Mutating a nanobody against meromycolate extension acyl carrier protein

The target is meromycolate extension acyl carrier protein from Alphaproteobacteria.

Target sequence: MTREAIFNDLNEIFADVLDLGDLSLTEATIADDVEEWDSLSHIRLVVSIEQHYGFKFTTAEIEALKSVGDLVDCIQKKTG

Starting nanobody, numbered sequentially along the chain: EVQLVESGGGLVQAGGSLRLSCVASGITLEDSINAWYRQPPGNERDWVATIFREFKLYADSVKGRFTVSRDNAKNTLYLQMNSLEPEDTATYYCWDHNKKIWGQGTLVTVSS

Structure prediction before any mutation:
């Protein structure tokens, strides 16, 4: 999948899970940039992404996710 | 039919320990997001702990004292509560995020 397509998917998933309106994620976005993105919602985001794409992250992959860019990298590897 | 049933609550002296259990039927807890909440008398329900796969998260007020765990073979969620304080007095509920269901609660009373 292209990075653009994944970003579009993630914008919708994050907005839905975090109960936000418009959200424009960038490569550099981290949890500190988004108040609603905490440890608990991070887990909810992981589950929603797994359901959307039909794969599961490993524990190591989940722990290594620091930014949205890292997340998109991982999704590209697992879908592509 | 989907059910969560808590047990293990009771009266305990400050400094004591209890282990709560939550047995699930009609759902599988493995790969779900499961949590413990508590409702002190006359107050709102507060988050206590969450378990998802190998990840465990705790409210600051219980870190180092409480441990959440899950036995997938028994389809049971646990909360080990150590160094209990009177402020821990509450009805404790288990929660399954996938099905959006609560258990009935189990009362924990911690006396000074």
């Amino acid at each position: 999948m292209t990075r653009e397509a994944i970003f579009n998917d993630l914008n919708e998933i994050f907005a839905d899970v975090l109960d936000l309106g418009d959200l424009s994620l960038t490569e550099a976005t981290i949890a500190d940039d988004v108040e609603e993105w905490d440890s608990l919602s991070h887990i909810r985001l992981v589950v929603s992404i797994e359901q959307h794409y039909g794969f599961k992250f490993t524990t190591a992959e989940i722990e290594a996710l620091k930014s949205v860019g890292d997340l998109v990298d991982c999704i590209q590897k697992k879908t592509g | 039919e989907v059910q969560l049933v808590e047990s293990g609550g009771g009266l305990v002296q400050a400094g004591g320990s209890l282990r709560l259990s939550c047995v699930a039927s009609g759902i599988t807890l493995e790969d779900s997001i499961n949590a413990w909440y508590r409702q002190p008398p006359g107050n709102e329900r507060d988050w206590v702990a969450t378990i998802f796969r190998e990840f465990k998260l705790y409210a600051d007020s219980v870190k180092g004292r409480f441990t959440v765990s899950r036995d997938n073979a028994k389809n049971t969620l646990y909360l080990q509560m150590n160094s209990l304080e009177p402020e821990d007095t509450a009805t404790y509920y288990c929660w399954d995020h996938n099905k959006k269901i609560w258990g009935q609660g189990t009362l924990v009373t911690v006396s000074s």

Every structure and binding outcome here comes from computation rather than experiment.

Is Arg53Val + Phe55Leu tolerated in the binder without loss of affinity?

Prediction: No, much of the affinity is lost. In the starting design, Arg53 forms a salt bridge with target Glu50 and a hydrogen bond to the backbone of target Phe57, while Phe55 rests against target Thr59, Ile62 and Glu63. The mutant cannot be placed reliably. Losing the charge, the ring or both may be responsible, and the starting design remains the running best.

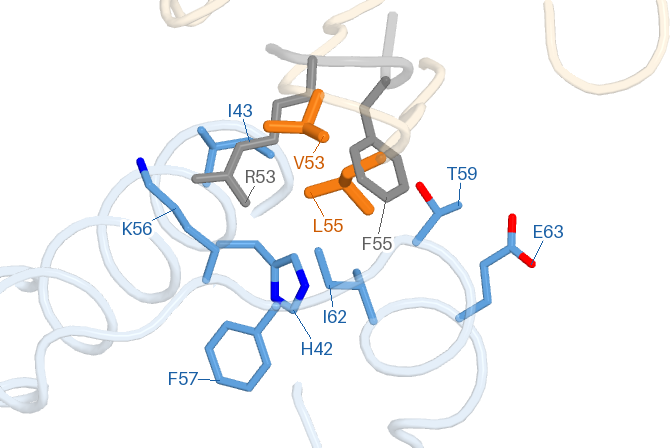
Arg53Val + Phe55Leu, with old side chains in gray, new ones in orange, and target residues including Phe57, Thr59 and Ile62 in blue. Dashes in these pictures mark polar contacts in a single prediction; the text goes by what most predictions agree on, which may be fewer bonds.

Would the binder bind better or worse after Thr50Ile + His97Asp?

Prediction: Better. Thr50 touches target Leu40, and the more hydrophobic Ile50 reaches target Ser39 too. Asp97 keeps histidine's contact with target Arg44 and adds a salt bridge to it. Elsewhere, binder Trp47, Phe52 and Arg53 gain contacts with target Ser39, Ile62 and Lys56 respectively, while binder Glu54 loses its hydrogen bond to target Thr59. Either mutation could explain the gain, and both enter the running best.

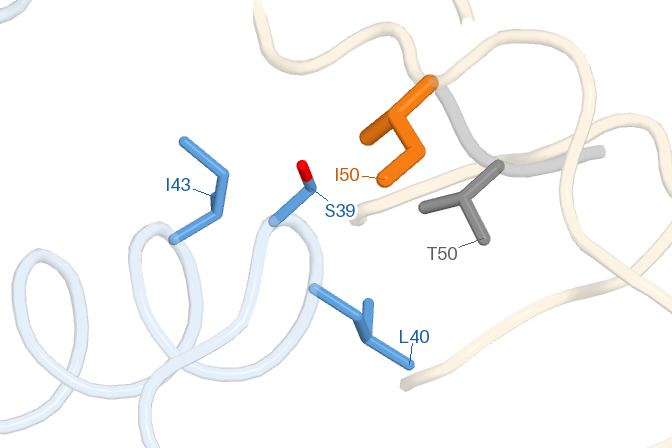
Thr50Ile beside target Ser39, Leu40 and Ile43.

Is binding lost with Ser32Asn + Asn34Gly?

Prediction: Yes, binding declines. Neither of these CDR1 positions makes steady contact with the target before or after mutation, yet binder Phe52 loses touch with target Ile62. Direct contacts do not explain this, though a flexible glycine might unsettle the loop. Neither mutation is kept.

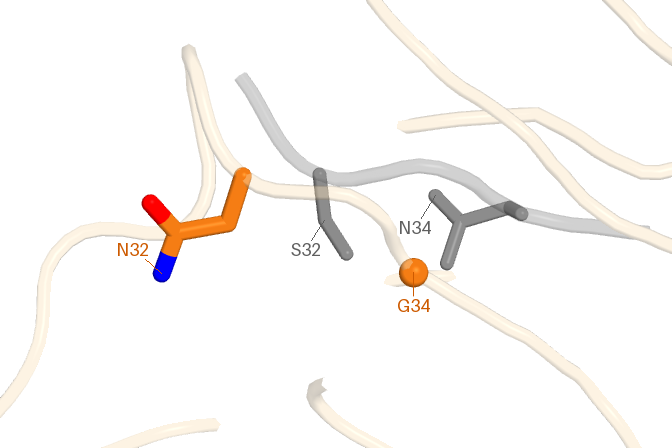
Ser32Asn + Asn34Gly, with no target residue near enough to draw.

What does Glu54Asn + Phe55Arg do to the binder's affinity for the target?

Prediction: Lowers it sharply. Glu54 only grazes target Thr59, but Phe55 in the running best covers target Ile43, Thr59, Ile62 and Glu63. No dependable complex emerges for the mutant. A charged arginine probably suits the two isoleucines poorly, although its effect is not separated from that of Asn54.

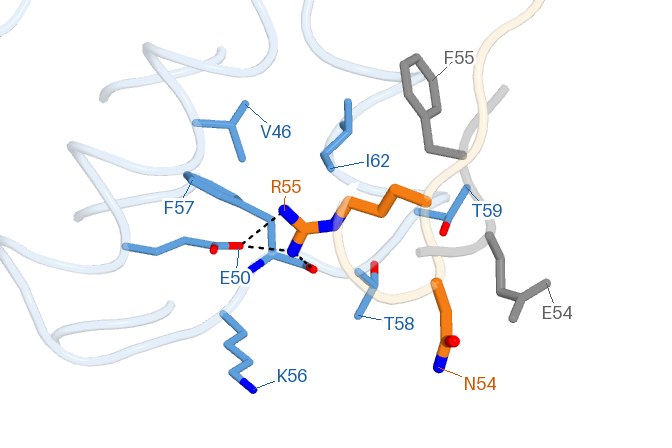
Glu54Asn + Phe55Arg near target Phe57, Thr59 and Ile62.

Is there any binding benefit from Arg53Glu + Glu54Phe?

Prediction: None, the pair is a serious liability. Arg53 pairs with target Glu50 while lying near the positive target Lys56. Glu53 switches partners and forms a salt bridge with that lysine, and Phe54 finds no steady contact. Binder Phe52 also loses target Ile62, and binder Phe55 loses target Glu63. The new charge pair apparently cannot make up for what is given away.

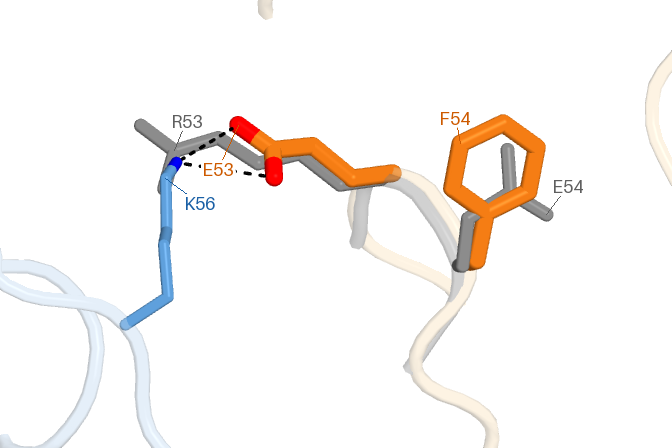
Arg53Glu + Glu54Phe with target Lys56, the old binder overlaid on the new pose.

Is Ile33Val + Glu54Pro + Phe55Tyr tolerated without loss of affinity?

Prediction: No, affinity falls steeply. Ile33 normally sits against target Ile43, Arg44 and Val47. Valine shortens that side chain, proline constrains the CDR2 backbone, and tyrosine adds a hydroxyl to the ring facing target Ile62. With no trustworthy model of the complex, the loss cannot be assigned to any one of them.

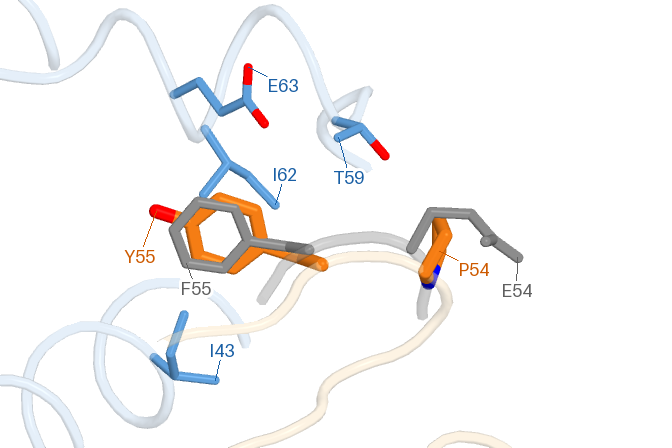
Glu54Pro + Phe55Tyr beside target Ile43, Thr59, Ile62 and Glu63.

Would the binder bind better or worse after Ile33Phe + Phe52Met?

Prediction: Worse. Phe33 keeps isoleucine's contacts and adds target Leu40. However, Phe52 sits firmly on target Ile43, Val47 and Ile62, which Met52 only brushes. Binder Ile50 also loses target Ser39, and binder Asp97 fits less closely against target Arg44. A flexible chain may replace the ring poorly, or the bulk at position 33 may push its neighbours away.

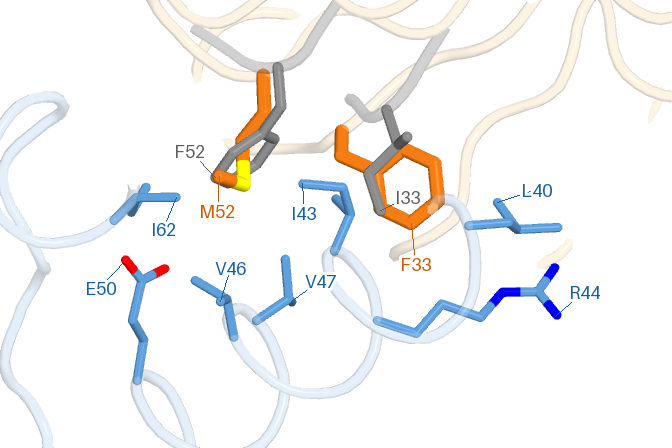
Ile33Phe + Phe52Met with target Leu40, Ile43, Val47 and Ile62.

Is binding lost with Ile50Thr + Phe52Tyr + Glu54Asp?

Prediction: Yes, binding weakens. Going back to Thr50 gives up the contact with target Ser39. Tyr52 gains a hydrogen bond to target Glu50 but loses target Ile62, and Asp54, like glutamate, hardly reaches target Thr59. The lost packing seems to outweigh both that bond and a new contact between binder Leu57 and target Ile43.

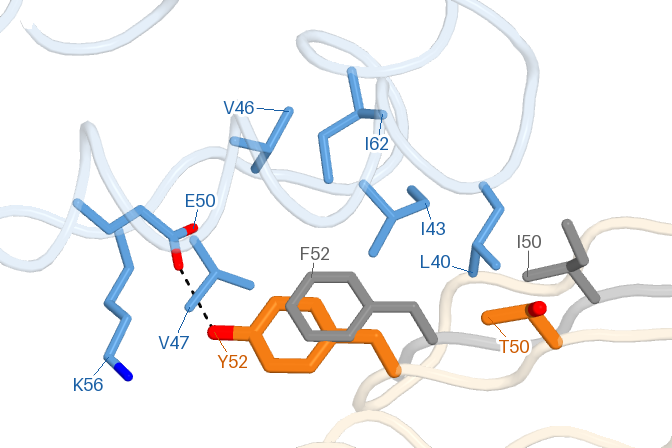
Ile50Thr + Phe52Tyr near target Leu40, Ile43, Val47 and Glu50.

What does Phe55Asp + Trp95Leu + Asp97Trp do to affinity?

Prediction: Lowers it greatly. The design has no reliable bound arrangement, so only the old contacts offer clues. Asp55 would put a negative charge by target Ile62 and Glu63, and Trp97 cannot form the salt bridge to target Arg44. Trp95 only skims target Leu40 and Arg44, but replacing it could also matter.

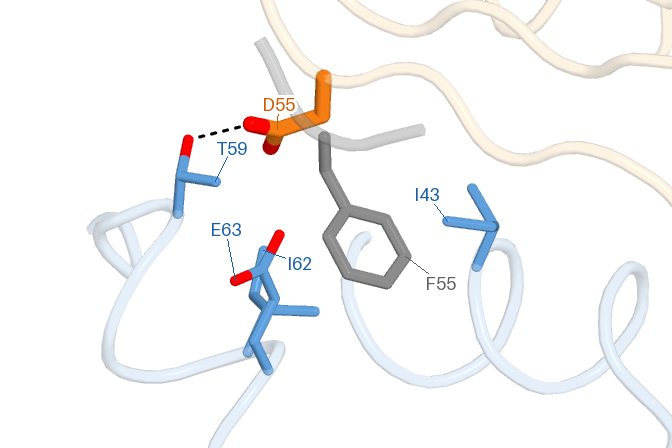
Phe55Asp beside target Ile43, Thr59, Ile62 and Glu63.

Is there any binding benefit from Ile50Pro + Phe55Gln?

Prediction: None, and the expected cost is large. Ile50 lies against target Ser39 and Leu40, and proline there could distort the strand leading into CDR2. Glutamine replaces the Phe55 ring with a polar amide, probably a poor match for target Ile43 and Ile62. The mutant's placement is too uncertain to check either idea.

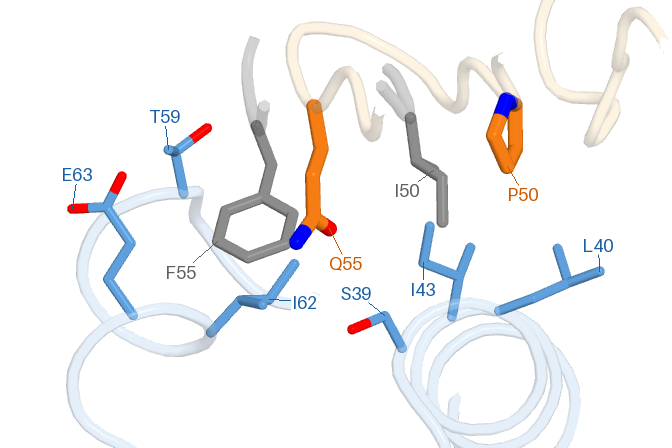
Ile50Pro + Phe55Gln with target Ser39, Leu40, Ile43 and Ile62.

Is Ile33Arg + Phe55Ile tolerated without loss of affinity?

Prediction: No, affinity drops heavily. Arg33 would bring a positive charge to where isoleucine touches target Ile43, Val47 and the already positive Arg44. Ile55 stays hydrophobic but lacks the broad, flat face of a ring. Both are plausible causes, though no convincing complex is available to distinguish them.

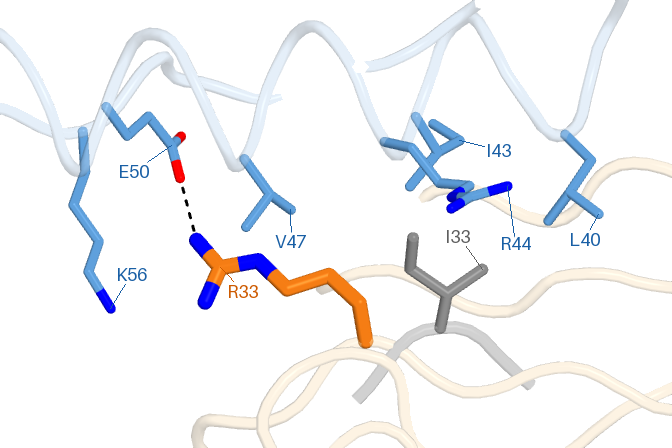
Ile33Arg near target Ile43, Arg44 and Val47.

Would the binder bind better or worse after Phe52Leu + Glu54Thr + Phe55Arg?

Prediction: Far worse. Along with the lightly engaged Glu54, this design replaces both rings that share target Ile43 and Ile62, and it cannot be docked with confidence. Stripping so much aromatic surface from a hydrophobic patch is a likely reason.

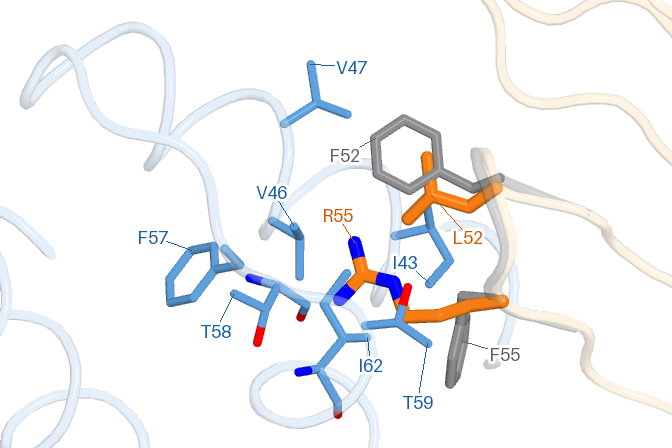
Phe52Leu + Phe55Arg overlaid on the earlier design's pose, with target Ile43, Val47 and Ile62.

Is binding lost with Ile33Met + Arg53Gln?

Prediction: Yes, binding declines sharply. Met33 keeps target Val47 but lets go of target Ile43 and Arg44. Gln53 trades the salt bridge with target Glu50 for hydrogen bonds to target Phe57 and Thr59. Other contacts shift too, with binder Trp47 moving from target Ser39 to Leu40 and binder Asp97 loosening against target Arg44. The neutral hydrogen bonds appear insufficient to offset the lost charge pair and packing.

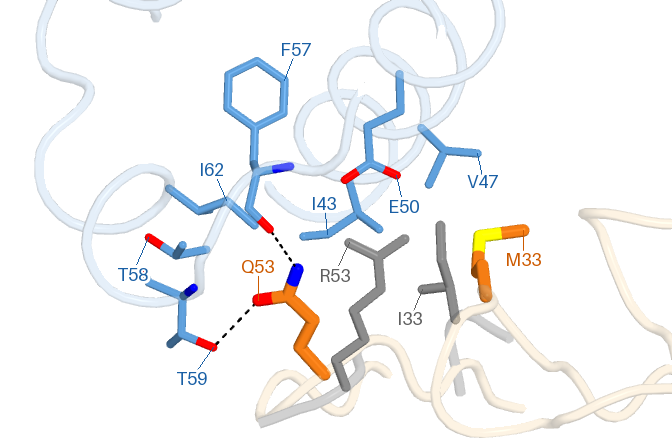
Ile33Met + Arg53Gln with target Val47, Glu50, Phe57 and Thr59.

What does Phe52Met + Asp97Tyr do to the binder's affinity?

Prediction: Lowers it. Met52 holds target Ile43 and Val47 but misses target Ile62, which phenylalanine reaches. Tyr97 still leans on target Arg44, but has no charge for a salt bridge. Either loss could account for the decline. The running best still carries only Thr50Ile + His97Asp.

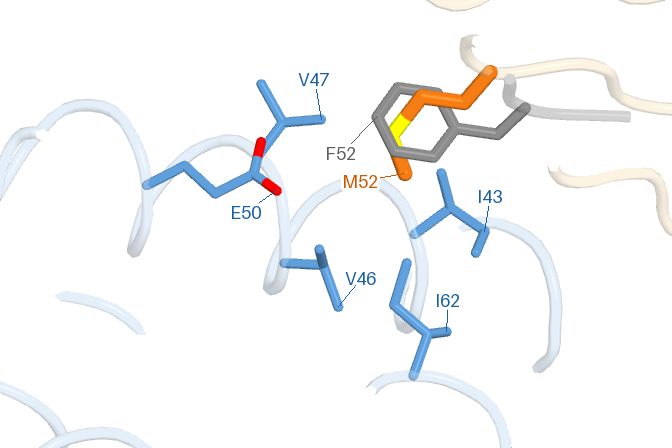
Phe52Met beside target Ile43, Val47 and Ile62.

Is there any binding benefit from Phe52Tyr + Phe55Tyr?

Prediction: Yes, a benefit is expected. Tyr52 stays on target Ile43 and Val47 and, while leaving target Ile62, both touches and hydrogen bonds to target Glu50. Tyr55 retains all of phenylalanine's contacts. Keeping the rings while adding polar tips seems to suit a hydrophobic patch with charged edges. Each tyrosine has already appeared in a less favored design, so the accompanying mutations evidently matter. Both join the running best.

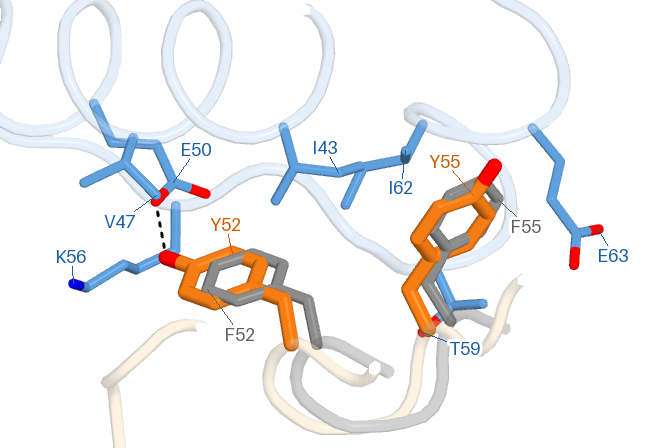
Phe52Tyr + Phe55Tyr with target Ile43, Val47, Glu50, Ile62 and Glu63.

Is Ile33Val + Ile50His + Arg53Ile tolerated without loss of affinity?

Prediction: No, the loss is large. The mutations shorten the side chain on target Ile43, Arg44 and Val47, put a polar ring by target Leu40, and remove the salt bridge to target Glu50. Any of these might contribute, and the modelling settles on no clear binding mode.

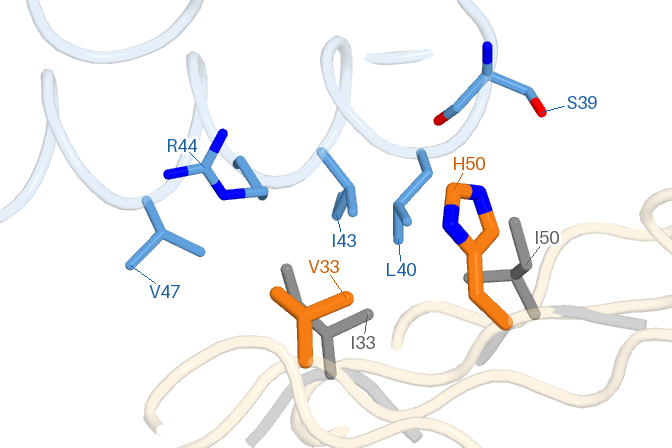
Ile33Val + Ile50His near target Ser39, Leu40, Ile43, Arg44 and Val47.

Would the binder bind better or worse after Ile50Val + Leu57Met?

Prediction: Much worse. Valine is just one carbon smaller than isoleucine, yet Val50 loses target Ser39 and scarcely reaches target Leu40. Met57 touches target Ser39 as leucine does, and binder Arg53 no longer rests against target Lys56. The contacts point toward position 50, though they do not fully explain so large a drop.

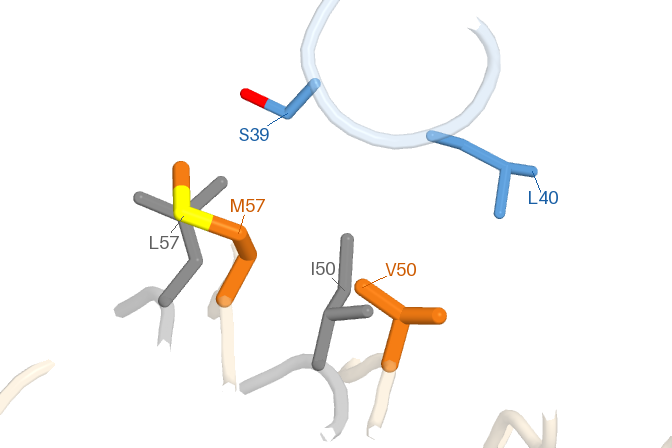
Ile50Val + Leu57Met beside target Ser39 and Leu40.

Is binding lost with Tyr52Asp + Tyr55Arg + Asp97Gly?

Prediction: Yes, to a large degree. Asp52 would face the like charge of target Glu50, Arg55 replaces a ring on target Ile43 and Ile62, and Gly97 has no side chain to offer target Arg44. These are inferences from the old contacts, since no credible complex is found.

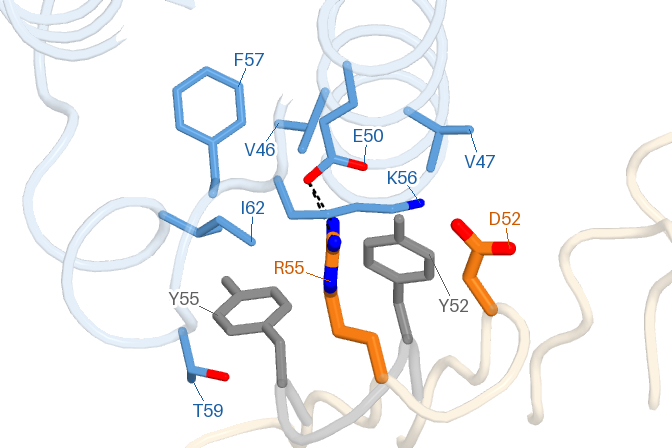
Tyr52Asp + Tyr55Arg with target Val47, Glu50, Thr59 and Ile62.

What does Tyr52Phe + Glu54Asp + Leu57Val do to affinity?

Prediction: Raises it. Phe52 gives up the hydrogen bond to target Glu50 and regains target Ile62. Asp54 remains at the fringe of target Thr59, Val57 keeps leucine's contact with target Ser39, and binder Ile50 now reaches target Ile43 as well. Closer hydrophobic packing may explain the gain, though no single mutation can be credited. All three enter the running best.

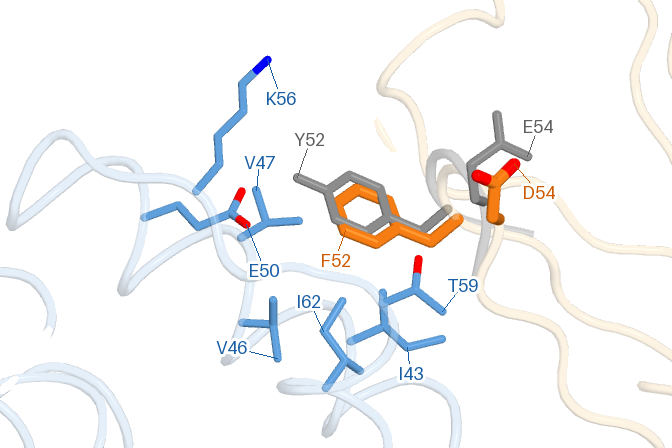
Tyr52Phe + Glu54Asp near target Ile43, Val47, Glu50, Thr59 and Ile62.

The best design overall carries Thr50Ile + Glu54Asp + Phe55Tyr + Leu57Val + His97Asp. It is predicted to bind far better than the starting nanobody, with a confidently modelled interface.

Final sequence: EVQLVESGGGLVQAGGSLRLSCVASGITLEDSINAWYRQPPGNERDWVAIIFRDYKVYADSVKGRFTVSRDNAKNTLYLQMNSLEPEDTATYYCWDDNKKIWGQGTLVTVSS

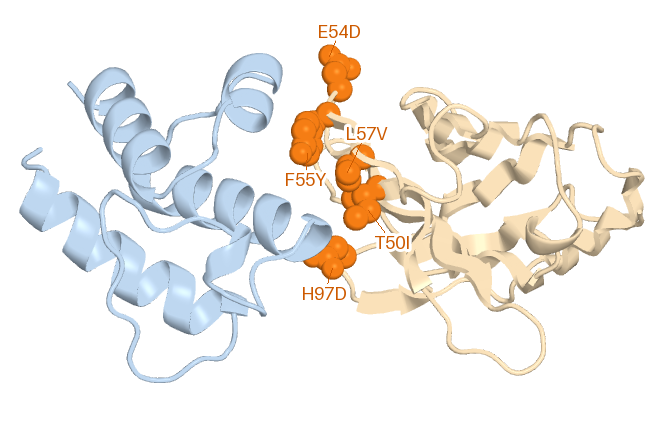
The whole final complex, with the target in pale blue, the binder in pale orange, and side chains that differ from the start as orange spheres.

The predictions favor a binder that covers the target's hydrophobic Leu40, Ile43, Val47 and Ile62, mostly with CDR2. That means isoleucine at binder positions 33 and 50, and aromatic rings at 52 and 55, where phenylalanine or tyrosine can serve depending on the surrounding mutations. Binder Trp47 and a compact Val57 complete the edge at target Ser39.

Around that patch, the predictions favor matched charges: binder Arg53 against target Glu50, and binder Asp97 against target Arg44. Binder position 54 makes little contact, though it is acidic in every favored design.

The predictions disfavor designs that remove either ring, break either salt bridge, replace either isoleucine or put proline in CDR2. Even mutations without steady contacts, as at binder positions 32 and 34, can carry a modelled cost. Because every design changes several residues together, these preferences are best read as patterns across designs rather than effects of single mutations.